# Interface changes in a minibinder against a lophotrochozoan AAA+ ATPase

The starting design was a helical minibinder of 64 residues, set against an AAA+ ATPase domain-containing protein from Lophotrochozoa. The target sequence may represent a single domain.

Target: MTARHIILTGPPGVGKSTLIQKACDAIKSKGISVQGFYTEEIRSGGRRTGFDVVTLDGKRGPLARVSEGGDGLPSSKKRDYKVGQYSVQLQSFEQIALPTLHLKDEKCVIVIDEIGKMELFSQTFIQCVRSILDNDTTTVLATIPICKGKPIPFVEEIRHRQDSQVFTISQSNRNSILGDILQAVQASVK

Starting design: SYKPLIEKYRNMTDEEFIEWLYWNAEENPEVYDEYQDVVDEHGVEDMEELLEVMKQLLEEAENQ

Co-folded model of the target and the binder:
Amino acid sequence: MTARHIILTGPPGVGKSTLIQKACDAIKSKGISVQGFYTEEIRSGGRRTGFDVVTLDGKRGPLARVSEGGDGLPSSKKRDYKVGQYSVQLQSFEQIALPTLHLKDEKCVIVIDEIGKMELFSQTFIQCVRSILDNDTTTVLATIPICKGKPIPFVEEIRHRQDSQVFTISQSNRNSILGDILQAVQASVK
Amino acid sequence: SYKPLIEKYRNMTDEEFIEWLYWNAEENPEVYDEYQDVVDEHGVEDMEELLEVMKQLLEEAENQ
């Protein structure tokens, strides 16, 4: 039984986002429909200050920024969504990312970088991801955090799906594993 | 400088250090930068090599 979804995992900073983008370029060059989003780090003064979500069709907005503390203004009904030192801009993420996750009638690849701690504050995102993973006509090409220490339940659900093929990316294989990833994607979309 | 990372490694087992590092590199830009500096400066290719480098760095720090 051929896996439908291709899942990349690996240590922080190993290059999962770069590899996803290389895979997208190769998939597009073969005439396969691709949609979705990836994340990019934001730096100021040489220090990482956050992340943006960037859609494959070029829309961009904040996912997270280093927080300076609470504003203390109760007139705004904001929920504080924090991952360590980052404050998650949940409304921006949902407005930018969720439209790229709609189901299509044709075979397509939906790219999701990343199904991780920041994105999973969105219950709507979780529902969208389950829906596309269960859909017969979509192939998901996604990244998830490496499982070391505390598991994230939804991430482990995806990692252990019967129809997921998981590739563990390391510094040693990141420059050679693209062909295997592309073969798995092509087998799924055939 | 990744001296704070060496001090963390000093106080942990190999398994504890990797769990702490991979979690905290995603949440703390200073930890992320220190980790990447080690990887870049020492040509780390995987987790086992990272641990060998950290052992070497700790040993060098203790022999000063």
């Amino acid at each position: 039984m051929t896996a439908r979804h291709i899942i990349l995992t690996g240590p922080p900073g190993v290059g999962k986002s770069t590899l996803i983008q290389k895979a997208c370029d190769a998939i597009k060059s073969k005439g396969i429909s691709v949609q979705g989003f990836y994340t990019e780090e934001i730096r100021s003064g040489g220090r990482r200050t956050g992340f943006d979500v960037v859609t494959l069709d070029g829309k961009r907005g904040p996912l997270a920024r280093v927080s300076e503390g609470g504003d203390g203004l109760p007139s705004s009904k904001k929920r504080d969504y924090k991952v360590g030192q980052y404050s998650v801009q949940l409304q921006s993420f949902e407005q930018i990312a969720l439209p790229t996750l709609h189901l299509k009638d044709e075979k397509c690849v939906i790219v999701i970088d990343e199904i991780g701690k920041m994105e999973l504050f969105s219950q709507t995102f979780i529902q969208c991801v389950r829906s596309i993973l269960d859909n017969d006509t979509t192939t998901v090409l996604a990244t998830i955090p490496i499982c070391k220490g505390k598991p994230i339940p939804f991430v482990e659900e995806i990692r252990h799906r019967q129809d997921s093929q998981v590739f563990t990316i390391s510094q040693s294989n990141r420059n050679s594993i693209l062909g295997d990833i592309l073969q798995a994607v092509q087998a799924s979309v055939k | 400088s990744y001296k704070p990372l060496i001090e963390k490694y000093r106080n942990m087992t190999d398994e504890e250090f990797i769990e702490w590092l991979y979690w905290n590199a995603e949440e703390n830009p200073e930890v992320y930068d220190e980790y990447q500096d080690v990887v870049d400066e020492h040509g780390v290719e995987d987790m086992e090599e990272l641990l060998e480098v950290m052992k070497q760095l700790l040993e060098e720090a203790e022999n000063q």

All structures and shifts in binding were computed, and none was checked by experiment.

The binder laid its second and third helices across a site made mostly of loops. On helix 2, Tyr22 lay against target Pro11 and Pro12, while Glu26 and Glu27 paired with target Lys117. Helix 3 faced target Arg43, Arg47 and Arg48, and the following loop met target Gln171 and Ser172. Each design below was compared with its parent, the best design up to that point.

## Asn28→Tyr + Tyr32→Asp

The Asn28→Tyr + Tyr32→Asp design had lower predicted affinity than the parent. Asn28 had only grazed target Gln85, whereas Tyr32 had rested on target Gly13 and Arg48, hydrogen bonding to the latter. Aspartate may have been too short to replace the ring, but the design gave no reliable pose and neither change was isolated.

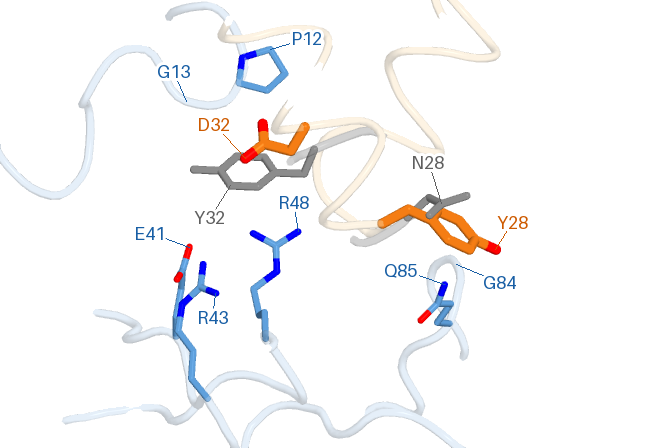
Tyr32→Asp and Asn28→Tyr, with old side chains in gray, new ones in orange, and target residues including Gly13, Arg48 and Gln85 in blue. Each close-up shows one of several predicted models, with close polar atoms joined by dashes; the discussion ignores those that don't recur across predictions.

## Tyr32→Lys

In the Tyr32→Lys design, predicted recognition of the target was far poorer. No dependable model emerged, but lysine probably gave up the ring's packing and brought a positive charge close to target Arg48.

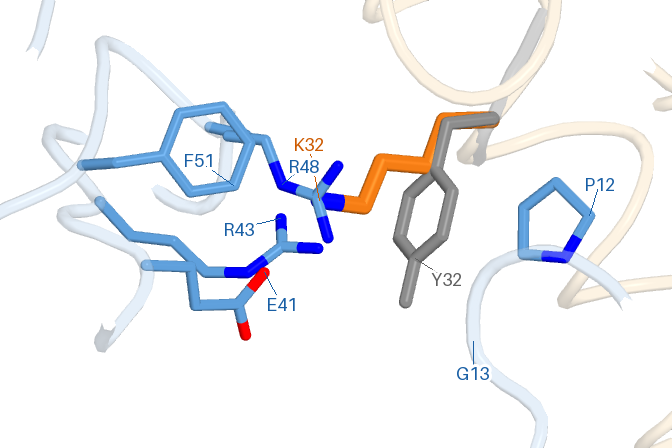
Tyr32→Lys laid onto the parent's pose, near target Gly13, Arg43 and Arg48.

## Glu30→Arg + Glu45→Phe

The binder bearing Glu30→Arg + Glu45→Phe was predicted to stick less well than the parent. Glu30 had formed a salt bridge with target Arg47, which arginine would tend to repel. Glu45 had bonded to target Gln171 and Ser172 through its backbone, so the effect of phenylalanine was harder to judge without a trustworthy structure.

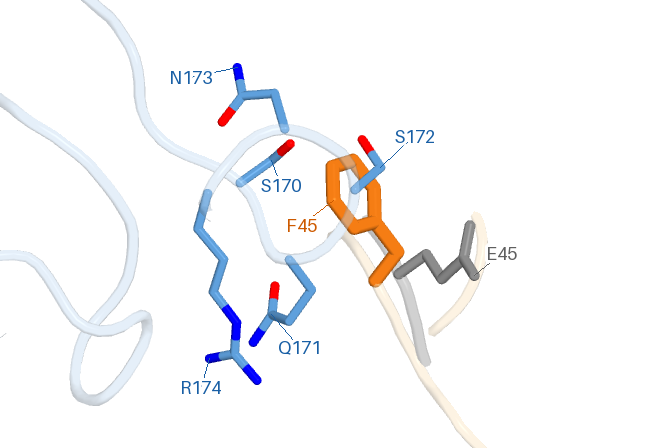
Glu45→Phe laid onto the parent's pose, near target Gln171 and Ser172.

## Glu27→Tyr + Tyr35→Val + Glu45→His

With Glu27→Tyr + Tyr35→Val + Glu45→His, the complex was expected to be much less stable. The changes removed the charge that paired with target Lys117, shortened a side chain covering target Pro12 and altered the loop beside target Ser172. The new arrangement was uncertain, and no single change could be blamed.

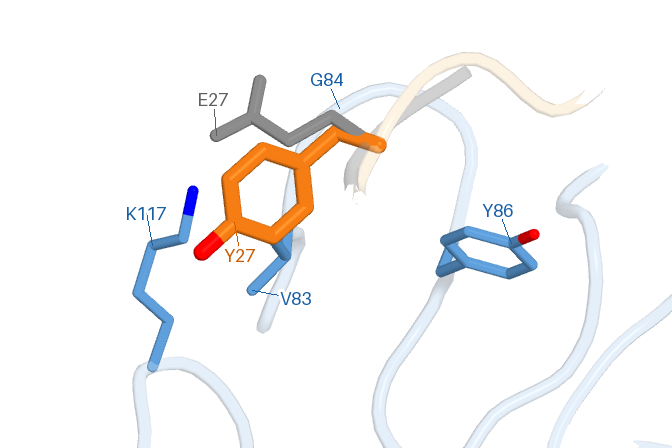
Glu27→Tyr laid onto the parent's pose, near target Val83, Gly84 and Lys117.

## Tyr22→Ala + Tyr32→Trp + Val39→His

Computed affinity was lower for Tyr22→Ala + Tyr32→Trp + Val39→His. Alanine could hardly span target Pro11, Pro12, Ile146 and Lys148 as Tyr22 had. Larger side chains facing target Arg48 and Gln171 may also have fitted poorly, though the binder could not be placed with confidence.

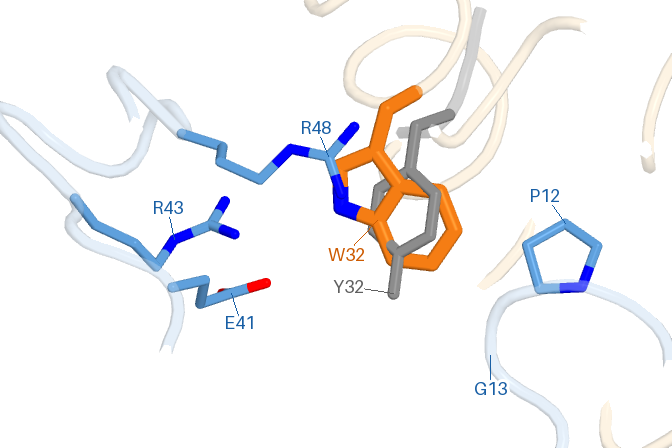
Tyr32→Trp beside target Pro12, Gly13 and Arg48.

## Glu26→Trp

Modelled recognition was far poorer with Glu26→Trp. Glu26 had lain against target Pro12 while forming a salt bridge with target Lys117. A bulky neutral ring cannot make that bridge and may have crowded the site, although its position remained unresolved.

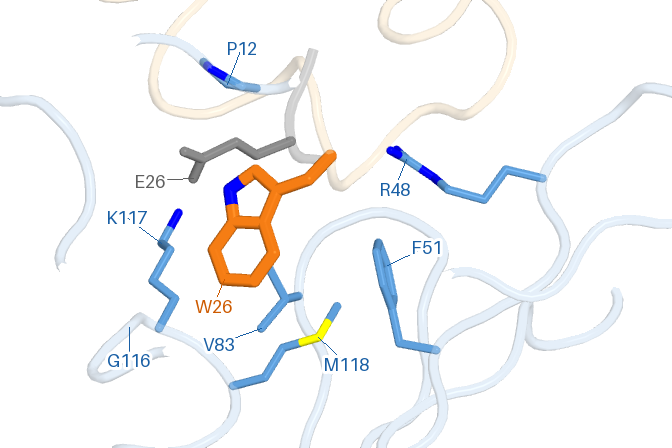
Glu26→Trp beside target Pro12, Lys117 and Met118.

## Ala25→Glu + Glu26→Ile

The binder carrying Ala25→Glu + Glu26→Ile was predicted to hold the target less well. Both original residues had touched target Pro12. No firm pose was obtained, but an acid at position 25 apparently did not make up for losing the one paired with target Lys117.

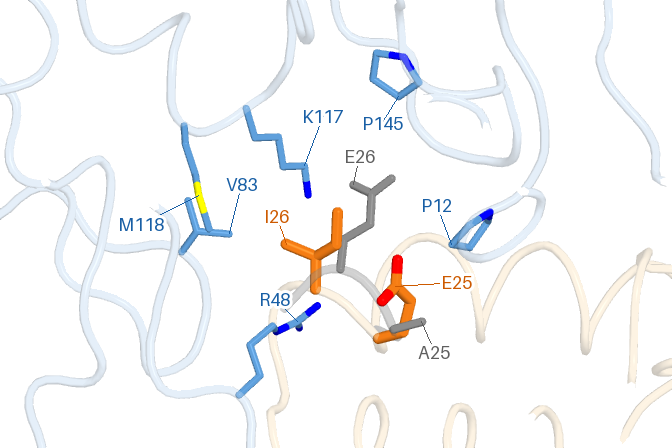
Glu26→Ile and Ala25→Glu beside target Pro12, Lys117 and Pro145.

## Pro29→Asn

Pro29→Asn was expected to make the complex less stable. At the start of helix 3, Pro29 had nestled against target Arg48, Gln85 and Tyr86. The asparagine's contacts were uncertain, but proline's rigid ring plausibly supplied both packing surface and a well-defined helix start.

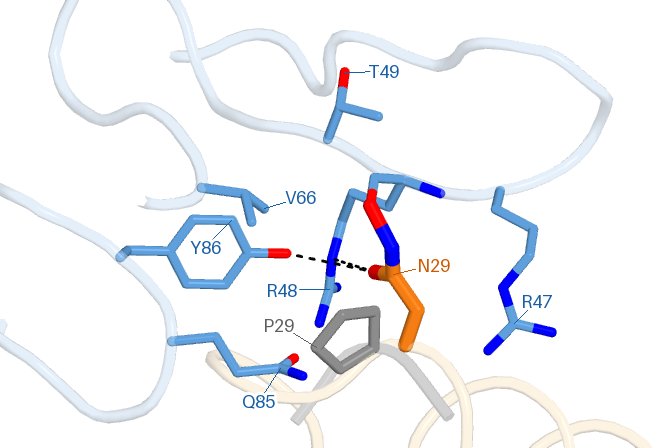
Pro29→Asn beside target Arg48, Gln85 and Tyr86.

## Glu26→Gln

The Glu26→Gln design had far lower predicted affinity. Glutamine keeps nearly the shape of glutamate but lacks its charge. Even without a reliable pose, this suggested that the salt bridge to target Lys117 was the main contribution of Glu26.

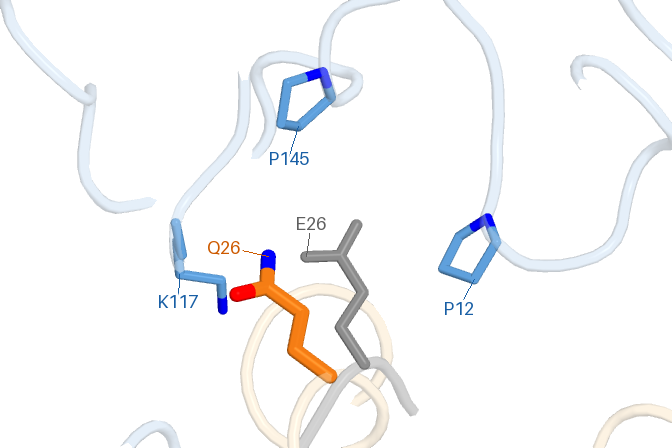
Glu26→Gln laid onto the parent's pose, near target Pro12, Lys117 and Pro145.

## Ile18→Phe + Tyr22→Phe + Glu45→Pro

In the Ile18→Phe + Tyr22→Phe + Glu45→Pro design, computed recognition was poorer. Ile18 and Tyr22 had both leaned on target Lys148. Proline lacks a backbone amide hydrogen and could have disturbed the loop's bonds to target Gln171 and Ser172, but no dependable structure showed which change mattered.

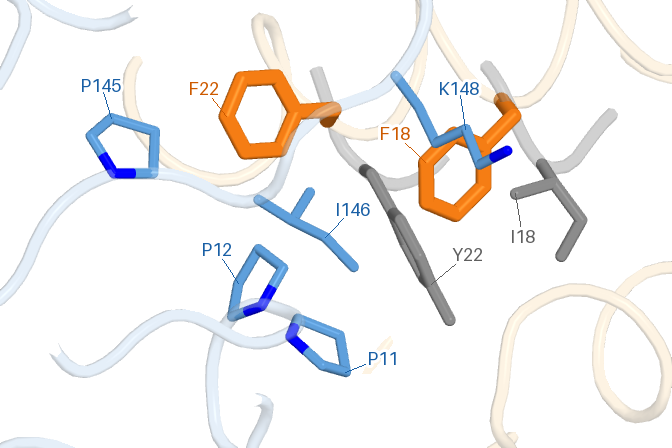
Tyr22→Phe and Ile18→Phe beside target Pro11, Pro12, Ile146 and Lys148.

## Ala25→Glu + Pro29→Asn + Tyr32→Ser

The binder with Ala25→Glu + Pro29→Asn + Tyr32→Ser was predicted to bind less well. It lost both rings that had flanked target Arg48 and had no well-defined pose. Pro29→Asn had already been unfavorable alone, leaving the role of the other changes open.

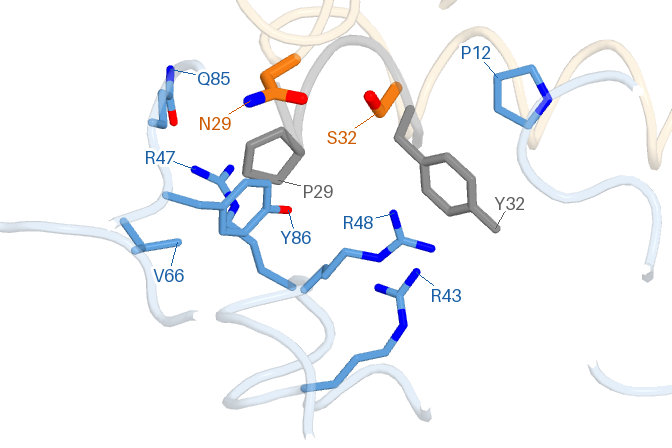
Tyr32→Ser and Pro29→Asn laid onto the parent's pose, near target Arg48, Gln85 and Tyr86.

## Glu27→Ile

With Glu27→Ile, the complex was expected to be more stable, and this design became the parent. Isoleucine kept the packing against target Val83 and Gly84 and the backbone hydrogen bond to target Gln85, while giving up a salt bridge to target Lys117. Nearby, Asn28 settled against target Gln85, and Glu26 lost its packing against target Lys117 but kept its charge pairing. A branched nonpolar side chain probably suited the valine surface well enough to outweigh the losses.

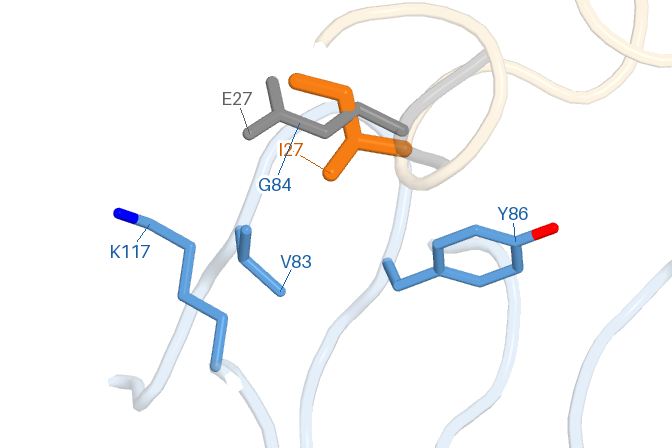
Glu27→Ile beside target Val83, Gly84, Tyr86 and Lys117.

## Glu19→Asp + Asn24→Gln

Predicted affinity was higher for Glu19→Asp + Asn24→Gln, and both changes were carried forward. Glu19 had simply rested on target Gly149, whereas the shorter Asp19 also hydrogen bonded to its backbone. Elsewhere, Trp23 gained contact with target Ile152, and Asn28 eased off target Gln85. Position 24 had no lasting target contact before or after, which made Asp19 the likelier contributor, though it was not tested alone.

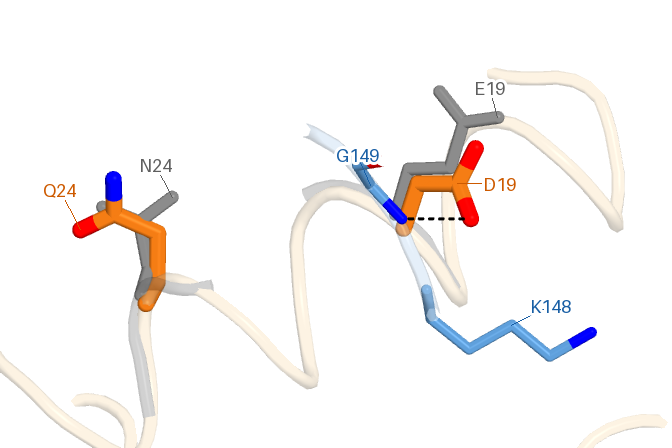
Glu19→Asp and Asn24→Gln, with target Lys148 and Gly149.

## Tyr22→Ala + Glu26→Asp

Modelled recognition was far poorer in the Tyr22→Ala + Glu26→Asp design. Alanine removed the ring lying between target Pro12 and Ile146. Aspartate kept the charge at position 26, close to target Glu114, but may have been too short to reach target Lys117. With no credible pose, either change could have been responsible.

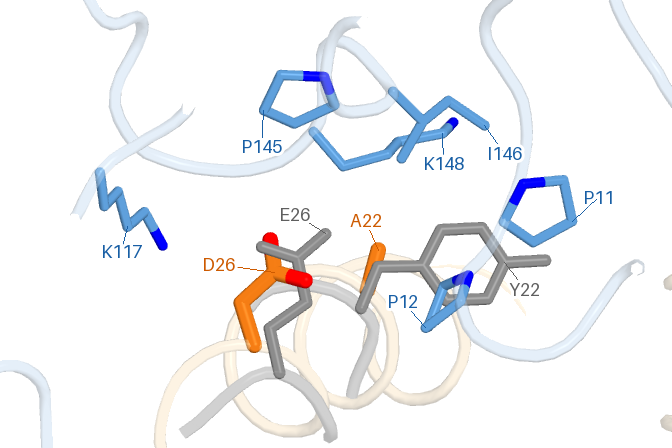
Glu26→Asp and Tyr22→Ala beside target Pro12, Lys117 and Ile146.

## Gln36→Met + Glu45→Lys + Met47→Asp

The binder bearing Gln36→Met + Glu45→Lys + Met47→Asp was predicted to stick better than the parent and replaced it. Gln36 had only brushed target Pro12 and Gly13 in the parent, while Met36 packed against that glycine. Tyr32 gained contact with target Pro12, as did Asn28 with target Gln85.

Lys45 lost the backbone bonds to target Gln171 and Ser172, and binder position 47 stayed at the fringe of target Lys148. Closer packing around target Pro12 and Gly13 may have outweighed the looser loop, but the changes were not separated.

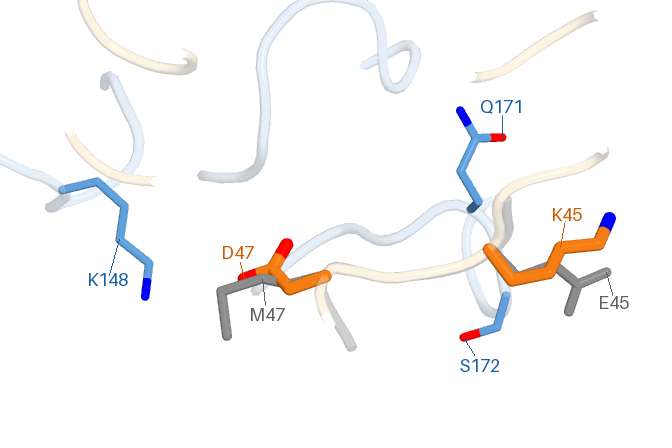
Glu45→Lys and Met47→Asp, with target Lys148, Gln171 and Ser172.

## Tyr22→Met + Asn28→Ser

With Tyr22→Met + Asn28→Ser, the complex was expected to be about as stable as before, and the parent was retained. Met22 still reached target Pro11, Ile146 and Lys148, though no longer target Pro12. Ser28 kept a hydrogen bond to target Gln85 without the packing. Glu30 gained a hydrogen bond to the same glutamine, and Pro29 met target Arg47. A long nonpolar side chain seemed able to do much of the tyrosine's work in this setting.

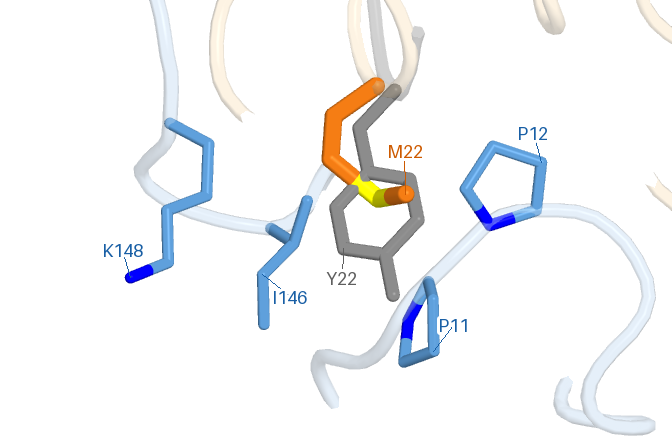
Tyr22→Met beside target Pro11, Pro12, Ile146 and Lys148.

## Ile18→Leu + Val39→Phe + Asp47→Leu

Computed affinity was far lower for Ile18→Leu + Val39→Phe + Asp47→Leu. Ile18 had packed against target Lys148, while Val39 and Asp47 had merely skimmed target Gln171 and Lys148, respectively. These modest contacts did not explain so large a drop, and the new pose was unreliable.

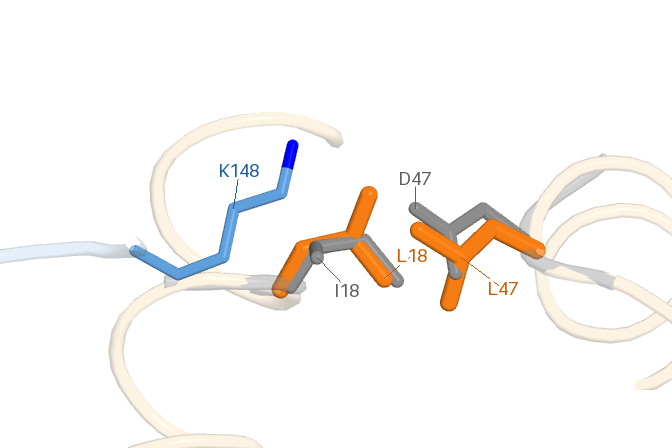
Asp47→Leu and Ile18→Leu laid onto the parent's pose, near target Lys148.

## Tyr22→Glu + Asp33→Arg

In the Tyr22→Glu + Asp33→Arg design, predicted recognition was much poorer. Tyr22 had covered a largely nonpolar patch, and Asp33 had formed a salt bridge with target Arg43. Burying an acid and confronting one arginine with another could both have been costly, though no convincing model was available.

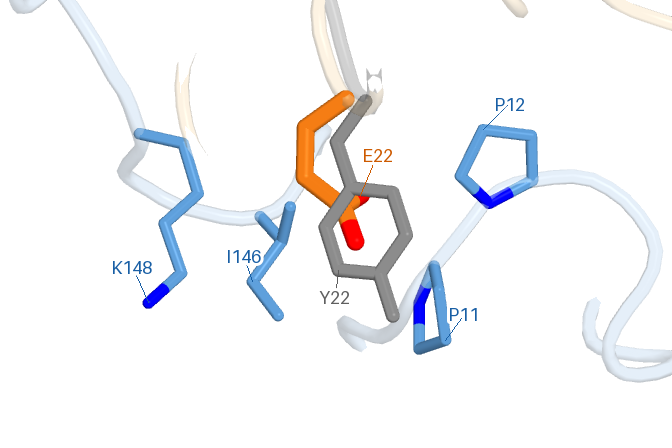
Tyr22→Glu beside target Pro11, Pro12, Ile146 and Lys148.

## Glu19→Asp + Asn24→Gln + Glu27→Ile + Gln36→Met + Glu45→Lys + Met47→Asp

The best design overall combined these six changes. It was predicted to bind far better than the starting design, and its interface was modelled with confidence.

Final design: SYKPLIEKYRNMTDEEFIDWLYWQAEINPEVYDEYMDVVDEHGVKDDEELLEVMKQLLEEAENQ

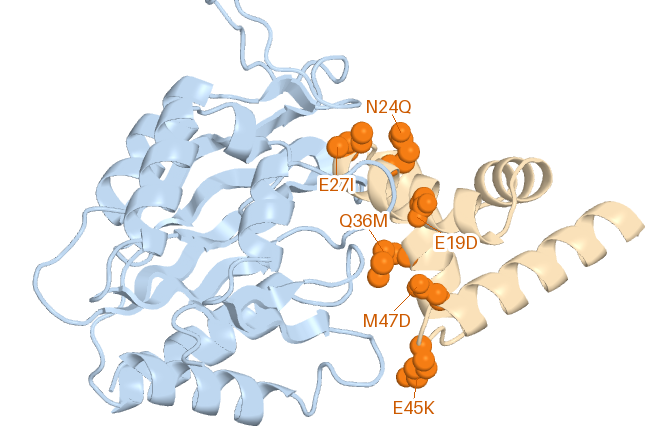
The whole final complex, with the target in pale blue, the binder in pale orange and side chains that differ from the start as orange spheres.

## What the predictions favored

On helix 2, the predictions favored glutamate at position 26, paired with target Lys117, and every design that replaced it fared worse. Position 27 did better with nonpolar isoleucine against target Val83 than with another acid. Position 22 suited a large, uncharged side chain across target Pro11, Ile146 and Lys148, either tyrosine or, alongside Ser28, methionine. Trp23 added packing against target Lys117, Lys150 and Ile152.

On helix 3, the favored arrangement had Pro29 and Tyr32 around target Arg48, with Asp33 opposite target Arg43. A short acid at position 19 bonding to target Gly149 and a methionine at position 36 covering target Gly13 accompanied predicted gains, although each came with other changes. The backbone bonds at position 45 appeared dispensable.

The clearest things to avoid were removing the charge of Glu26, putting lysine at position 32 and exchanging Pro29 for asparagine. Combined changes also argued, less directly, against a tiny or acidic residue at position 22 and against arginines facing the target's own.